Target, immunity protein 22 of a Chryseobacterium polymorphic toxin system: MIFHSKRKFKLWAYTVSHNSLLLRSYLQFPDEEGYSNETSYNIDMEFLFVEYIEVKSALDSISISIMEKEELSVDLKEKFDSFRGKIFEILSGKKKYYIIADSLIIGRNKWVREDRVFNHDLNLHHDEILVSIPH

Starting binder, a nanobody (VHH): EVQLVESGGGLVQPGRSLTLSCAASGFTFSSAYMGWYRQAPGKQRELVAAIYKKYANYADSVKGRFTISRDNAKNSIYLQMNSLRPEDTALYYCARIGFNDPGNKLNYWGQGTQVTVSS

This is the structural model for those sequences.
């Protein structure tokens, strides 16, 4: 497991130019119920060079692992045999989801309307990098 | 109970090498995301290197000089530090990382081992 969070994540953005996918847990504003310093920031999961997407549009409480092909069931080995990227397994509740991509960055930020995927703003920098899985 | 015990710190001259070790217990080590952090006086704790299975990543300031490795049989991670510089002087922490939850305990930390690089 490379990352775990009890926060809710939503499928937020996808762009074809670099096959980039964003899953975001959006920040709370101070006037919202349950607001705290721990909810005052976004958590963004940015996958690059995505080859395969199998997720719900919204995920509660997630755990992410990178699966080696030897760890996969026979059915998943066959299903994913043609892909080159890393196999990210996302456990949410009792169900498993999959994204196949070359890299993953998980970061925190306070952007209200911006992101690095849909907005394509190359000058945006996360306040903190939580996970970095390079090519 | 999670326990992380660092060793291998010391006083070294610039340009020399040092190896840090961390022995881990109380969790399934082979599937854990492990890392080395450091904290210099008056600065925030920063990630130096992290390892998950065969995947490793490094802070830009240490790329090419430091190498993280793991030995699942010994429940240990290591940090090989080459070409040490005075700015590498810090308290180095072993960590079990990757937990970021509001209101929950997140990372587990060792007590740290001091590395001092001085001419």
């Amino acid at each position: 497991m490379i990352f775990h969070s009890k926060r809710k994540f939503k499928l937020w953005a996808y762009t074809v130019s670099h096959n980039s996918l964003l899953l975001r847990s959006y920040l709370q504003f101070p006037d919202e119920e349950g607001y705290s310093n721990e909810t005052s920031y976004n958590i963004d999961m940015e996958f690059l060079f995505v080859e395969y997407i199998e997720v719900k549009s919204a995920l509660d409480s997630i755990s992410i692992s990178i699966m080696e092909k030897e760890e996969l069931s026979v059915d998943l080995k066959e299903k994913f045999d043609s892909f080159r990227g890393k196999i990210f397994e996302i456990l949410s509740g009792k169900k498993k989801y999959y994204i196949i991509a070359d890299s993953l960055i998980i970061g925190r930020n306070k952007w209200v309307r911006e992101d690095r995927v849909f907005n394509h703003d190359l000058n945006l920098h996360h306040d903190e990098i939580l996970v970095s899985i390079p090519h | 109970e999670v326990q992380l015990v660092e060793s291998g710190g010391g006083l070294v001259q610039p340009g020399r090498s040092l190896t840090l070790s961390c022995a881990a217990s109380g969790f399934t080590f082979s599937s854990a995301y492990m890392g080395w952090y450091r904290q210099a006086p008056g600065k925030q704790r920063e990630l130096v290197a992290a390892i998950y299975k065969k995947y490793a990543n490094y802070a830009d300031s240490v790329k090419g000089r430091f190498t993280i490795s793991r030995d699942n049989a010994k429940n240990s991670i290591y940090l090989q530090m080459n070409s040490l510089r005075p700015e590498d002087t810090a308290l180095y922490y072993c960590a079990r990382i990757g937990f970021n939850d509001p209101g929950n305990k997140l990372n587990y930390w060792g007590q740290g081992t001091q590395v001092t690089v001085s001419s």

The site surrounds the target's N-terminus. The binder's CDR1 meets target Met1 and Ile2, while CDR3 forms backbone hydrogen bonds with target His4. CDR2 rests two tyrosines against target Ile66 and pairs two lysines with target Glu68 and Glu71.

Numbering is sequential along each chain, not an antibody scheme. All structures, and each change's effect on binding, are computed rather than measured. The parent is the best design so far.

## Trial 1: positions 102 and 104

With Pro102Glu and Asn104Tyr, the binder is expected to bind much more tightly. Its Glu102 packs against target Glu38, which the proline only grazes, and Tyr104 reaches target Arg108, where the asparagine has no steady partner. The pose shifts, adding contacts that include a salt bridge from binder Asp101 to target Lys6. Removing the proline may let CDR3 settle better, but neither change is tested alone. Both carry forward.

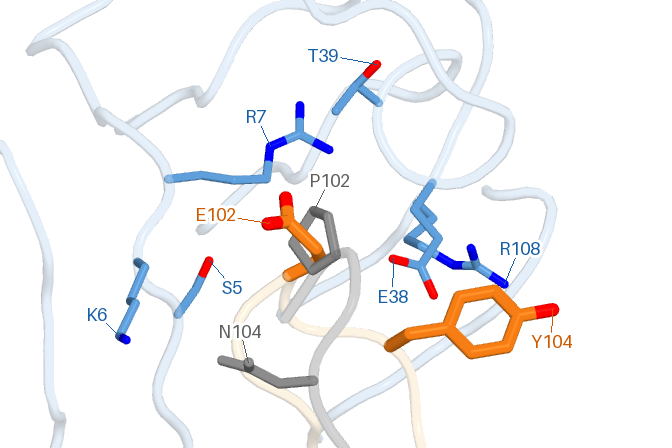
Pro102Glu and Asn104Tyr, with old side chains gray, new ones orange, and target residues, including Glu38 and Arg108, blue. In every panel, a dashed line is a polar contact in that particular model; the text follows the consensus of the predictions, so the two can differ.

## Trial 2: positions 102 and 104

The Glu102Phe and Tyr104Ile variant, set against the parent, is predicted to be a stronger binder. Its Phe102 keeps the contact with target Glu38 and adds target Arg7, Thr39 and a backbone hydrogen bond to Tyr41. Binder position 104 trades target Arg108 for Glu38 and Tyr41. Nonpolar side chains plausibly suit the carbon-rich parts of these polar residues. This variant becomes the parent.

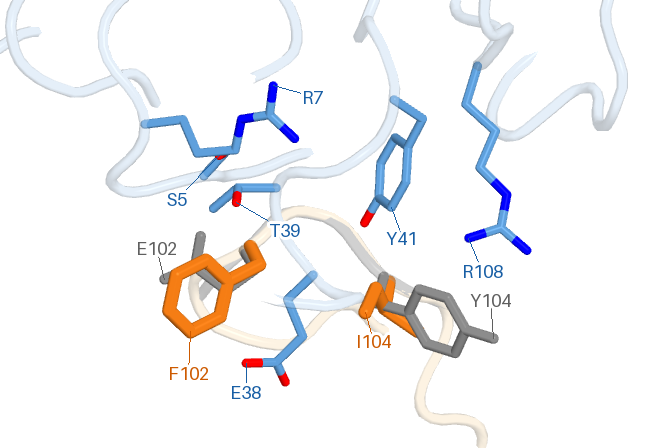
Glu102Phe and Tyr104Ile near target Arg7, Glu38, Thr39 and Tyr41.

## Trial 3: positions 57 and 101

After Asn57Phe and Asp101Ser, the binder shows a large loss in predicted affinity. Its Ser101 keeps the backbone pairing with target Lys6 but loses the salt bridge, along with a hydrogen bond to target Ser5. Binder Phe57 stays on target Ser132 and leaves Pro134. The missing charge pair is a likely contributor. The parent stays.

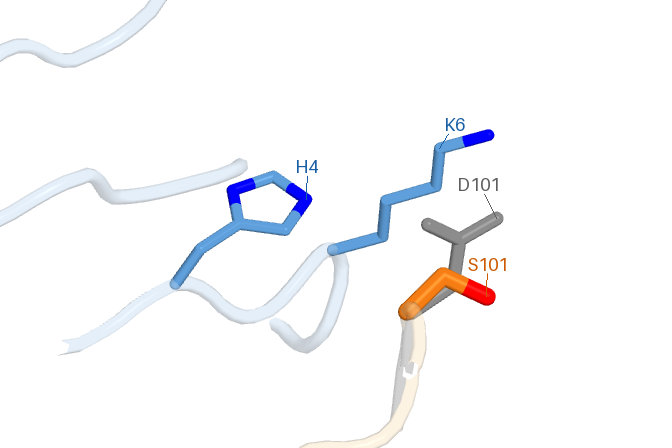
Asp101Ser near target His4 and Lys6.

## Trial 4: positions 33 and 103

According to the prediction, the Tyr33Phe and Gly103Val variant binds far worse than the parent and is dropped. It has no reliable pose. In the parent, Tyr33 packs against target Ile2 and Val131, and Gly103 skims target Phe3, His4, Ser5, Ile43 and Leu130. Valine may not fit that space, though the lost tyrosine hydroxyl could also matter.

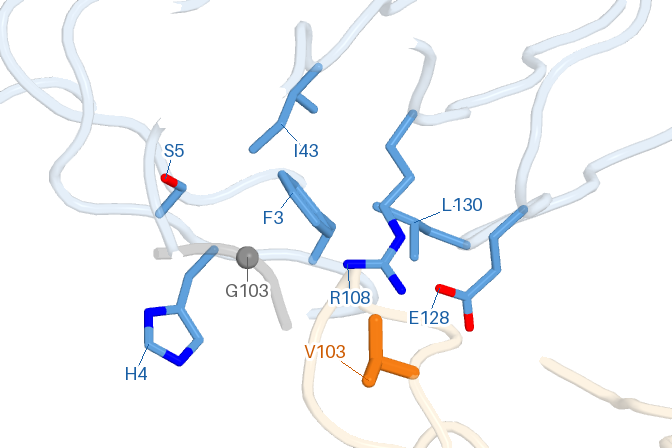
Gly103Val laid onto the parent's pose, near target Phe3, His4, Ser5, Ile43 and Leu130.

## Trial 5: positions 100 and 105

The computed verdict on Asn100Asp and Lys105Ala is reduced binding. Binder Lys105 lies against target Leu130, whereas alanine only brushes Glu128. Binder position 100 keeps a faint contact with target His4 and loses one with Glu38. Lost packing, or a more negative loop near target glutamates, may explain the decline. Neither change is kept.

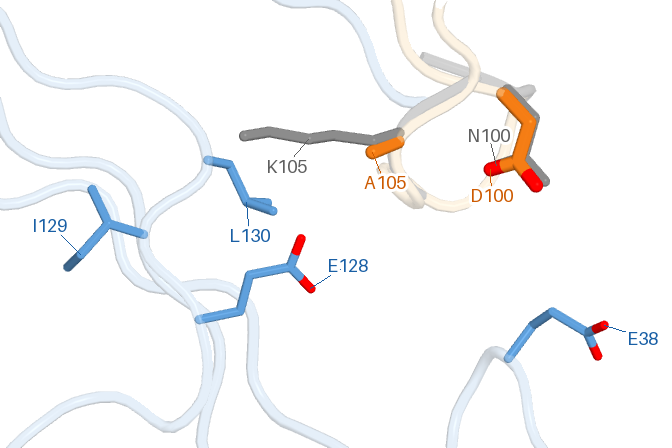
Asn100Asp and Lys105Ala near target Glu38, Glu128 and Leu130.

## Trial 6: positions 102 and 105

With Phe102Asp and Lys105Met, the modelled complex seems more loosely bound. Of the phenylalanine's target partners, aspartate retains only Glu38. Methionine still covers target Leu130, and binder Ile104 gains target Arg108, so the missing ring looks the likelier cause. The parent stands.

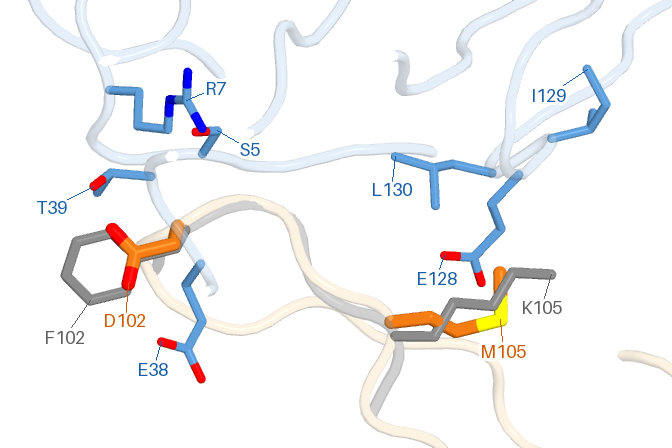
Phe102Asp and Lys105Met near target Arg7, Glu38, Thr39 and Leu130.

## Trial 7: positions 52 and 55

With Tyr52Phe and Tyr55Leu, the binder is expected to bind much less tightly. Its Phe52 preserves packing against target Met1, Ile2 and Ile66. Its Leu55 keeps target Ile66 and Lys86 but loses Ile133 and the hydrogen bond and packing with Glu68. This suggests position 55 needs tyrosine's reach and hydroxyl, although both changes may contribute. Both are discarded.

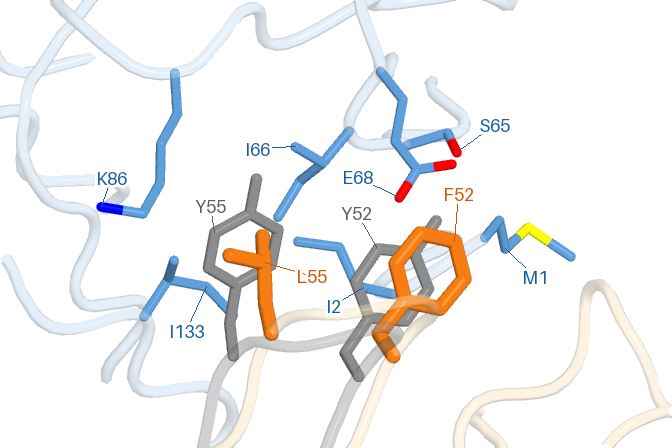
Tyr52Phe and Tyr55Leu near target Ile2, Ile66, Glu68 and Ile133.

## Trial 8: positions 33 and 99

The Tyr33Arg and Phe99Tyr variant is predicted to be a weaker binder than the parent, which is retained. Both new side chains hydrogen-bond to the backbone of target Leu130, but Arg33 loses target Ile2 and Tyr99 loses target Val131. Binder Tyr55 and Asn57 also shed contacts. The new polar bonds apparently do not repay the lost packing.

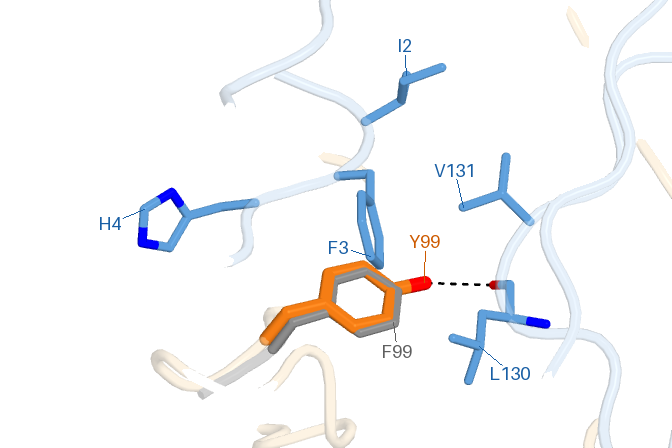
Phe99Tyr near target Phe3, Leu130 and Val131.

## Trial 9: positions 52 and 53

After Tyr52Thr and Lys53His, predicted affinity falls below the parent's. The small threonine holds target Ile2 but no longer reaches Met1 or Ile66. Histidine packs against target Ile66 and hydrogen-bonds to Glu68, but gives up lysine's bond to the Ile66 backbone and its salt bridge with Glu71. Either loss could be responsible, and neither change carries forward.

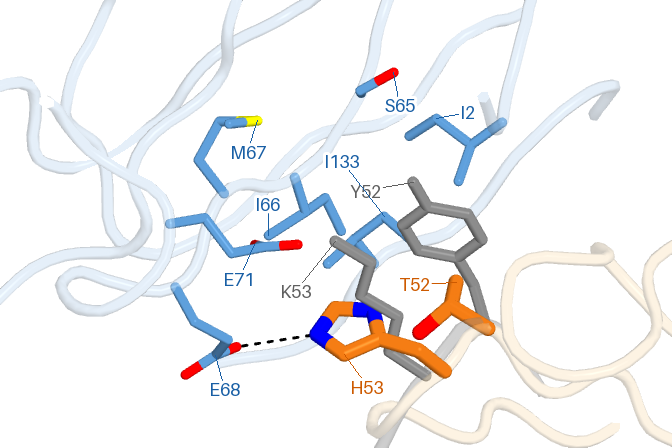
Tyr52Thr and Lys53His near target Ile2, Ile66, Glu68 and Glu71.

## Trial 10: positions 102 and 105

According to the prediction, the Phe102Asp and Lys105Leu variant binds far worse than the parent and is set aside. Leucine maintains contact with target Leu130. Aspartate again forfeits the ring's packing, and here its charge sits close to target Glu38. Repulsion may add to the cost, though the longer glutamate is tolerated in trial 1. Binder Tyr33 also loses target Val131.

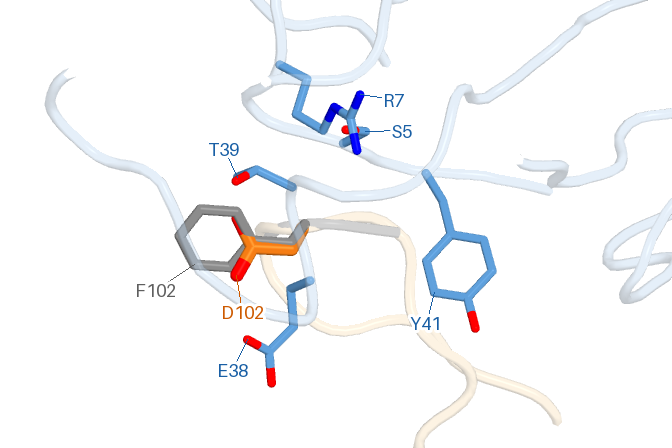
Phe102Asp near target Arg7, Glu38, Thr39 and Tyr41.

## Trial 11: positions 52 and 53

The computed verdict on Tyr52Trp and Lys53Asp is sharply reduced binding, so the parent stays. No dependable pose emerges to explain it. Tryptophan may crowd the tyrosine's place against target Met1, Ile2 and Ile66, and aspartate would reverse a charge facing target Glu68 and Glu71.

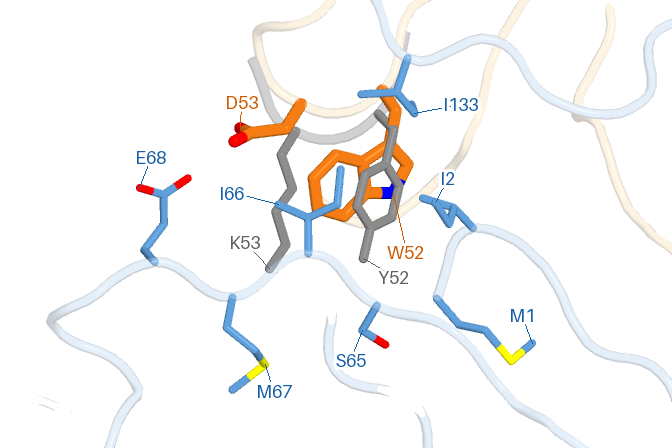
Tyr52Trp and Lys53Asp near target Met1, Ile2, Ile66 and Glu68.

## Trial 12: positions 55 and 57

With Tyr55Gln and Asn57Asp, the modelled complex seems more loosely bound. Glutamine keeps most of tyrosine's partners but loses target Glu68, and binder Lys54 moves its salt bridge from target Glu68 to Glu70. Aspartate adds a hydrogen bond to target Ser132, apparently too little to compensate. The parent is unchanged.

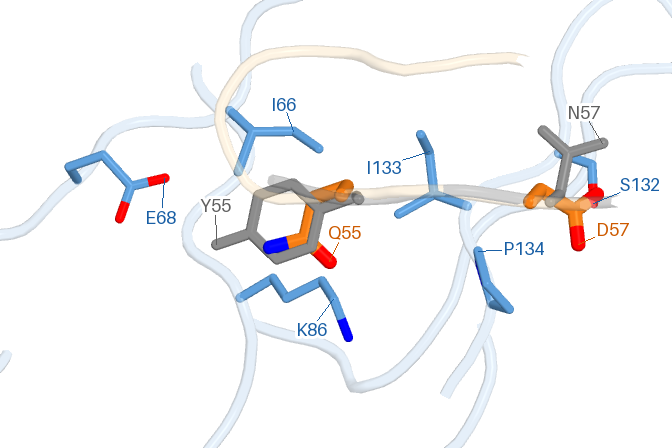
Tyr55Gln and Asn57Asp near target Glu68, Lys86, Ser132 and Pro134.

## Trial 13: positions 52 and 103

With Tyr52Met and Gly103Leu, the binder is expected to bind far less tightly, and neither change is kept. As in trial 4, a variant lacking binder Gly103 cannot be placed reliably. That fits a shortage of room beside target Phe3 to Ser5, but removing the ring from target Met1, Ile2 and Ile66 may also hurt.

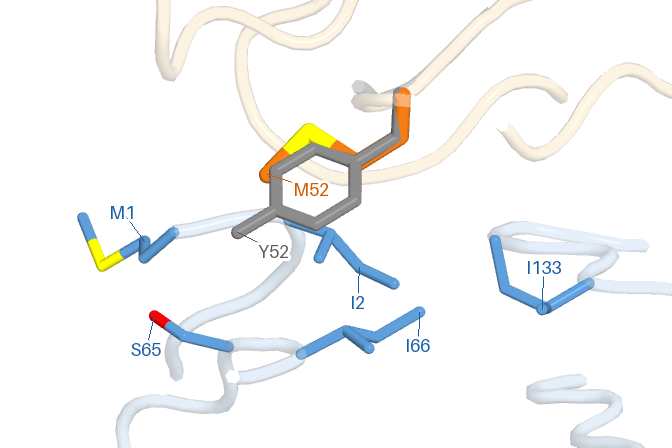
Tyr52Met laid onto the parent's pose, near target Met1, Ile2 and Ile66.

## Trial 14: positions 52 and 55

The Tyr52Ile and Tyr55Val variant, set against the parent, is predicted to be a much weaker binder and is dropped. Isoleucine retains only target Ile2, and valine only target Lys86. Neither reaches target Ile66, suggesting that short, branched side chains cannot span this surface despite being hydrophobic.

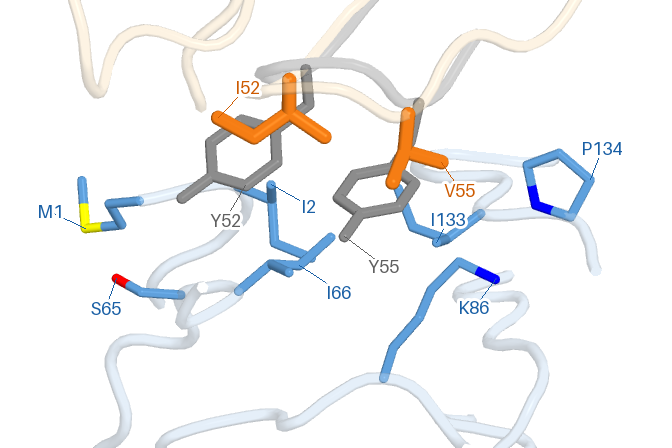
Tyr52Ile and Tyr55Val near target Ile2, Ile66 and Lys86.

## Trial 15: positions 101 and 102

After Asp101Leu and Phe102Val, the binder shows a large loss in predicted affinity. Leucine, like serine earlier, keeps the backbone pairing with target Lys6 but loses the salt bridge and the bond to target Ser5. Valine holds target Arg7 and Glu38 but misses Thr39 and Tyr41. Both losses plausibly count, and the parent remains.

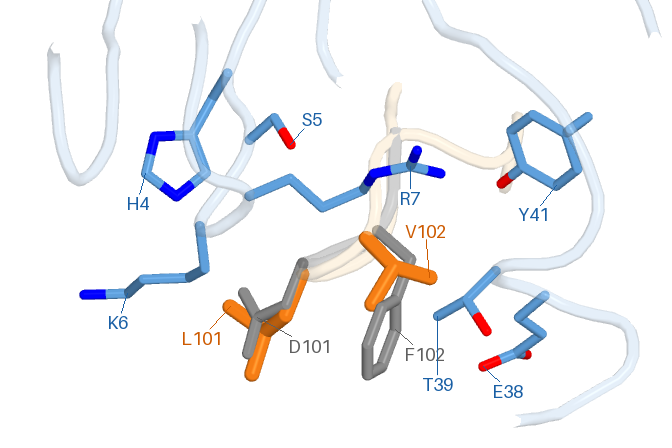
Asp101Leu and Phe102Val near target Lys6, Arg7, Glu38 and Tyr41.

## What the target favors

The best design comes from trial 2. It differs from the start by Pro102Phe and Asn104Ile and is predicted to bind far better, with a confidently modelled interface.

Final binder: EVQLVESGGGLVQPGRSLTLSCAASGFTFSSAYMGWYRQAPGKQRELVAAIYKKYANYADSVKGRFTISRDNAKNSIYLQMNSLRPEDTALYYCARIGFNDFGIKLNYWGQGTQVTVSS

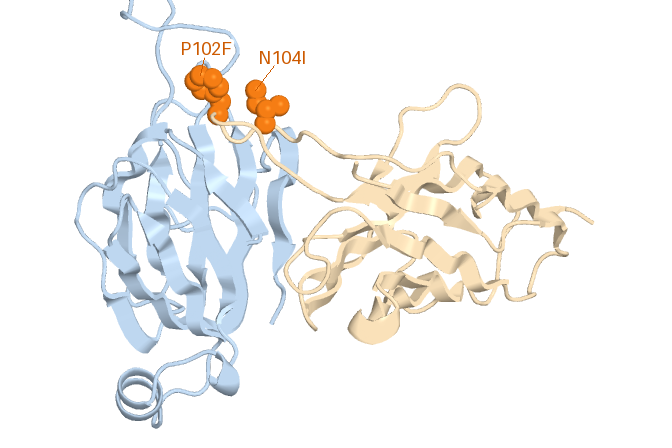
The final complex, with the target pale blue, the binder pale orange, and the Pro102Phe and Asn104Ile side chains as orange spheres.

Because changes come in pairs, single-position preferences are inferences. In the binder's CDR3, the predictions favor an acid at 101 for target Lys6, an aromatic ring at 102 against target Arg7, Glu38 and Thr39, and a nonpolar side chain at 104 beside target Tyr41. They also favor glycine at 103 and enough length at 105 to reach target Leu130.

Elsewhere on the binder, they favor tyrosines at 52 and 55 around target Ile66, lysine at 53 for target Glu71, and Tyr33 and Phe99 against target Val131. They argue against shrinking the interface aromatics, adding bulk at 103, and giving up salt bridges or packing for new hydrogen bonds.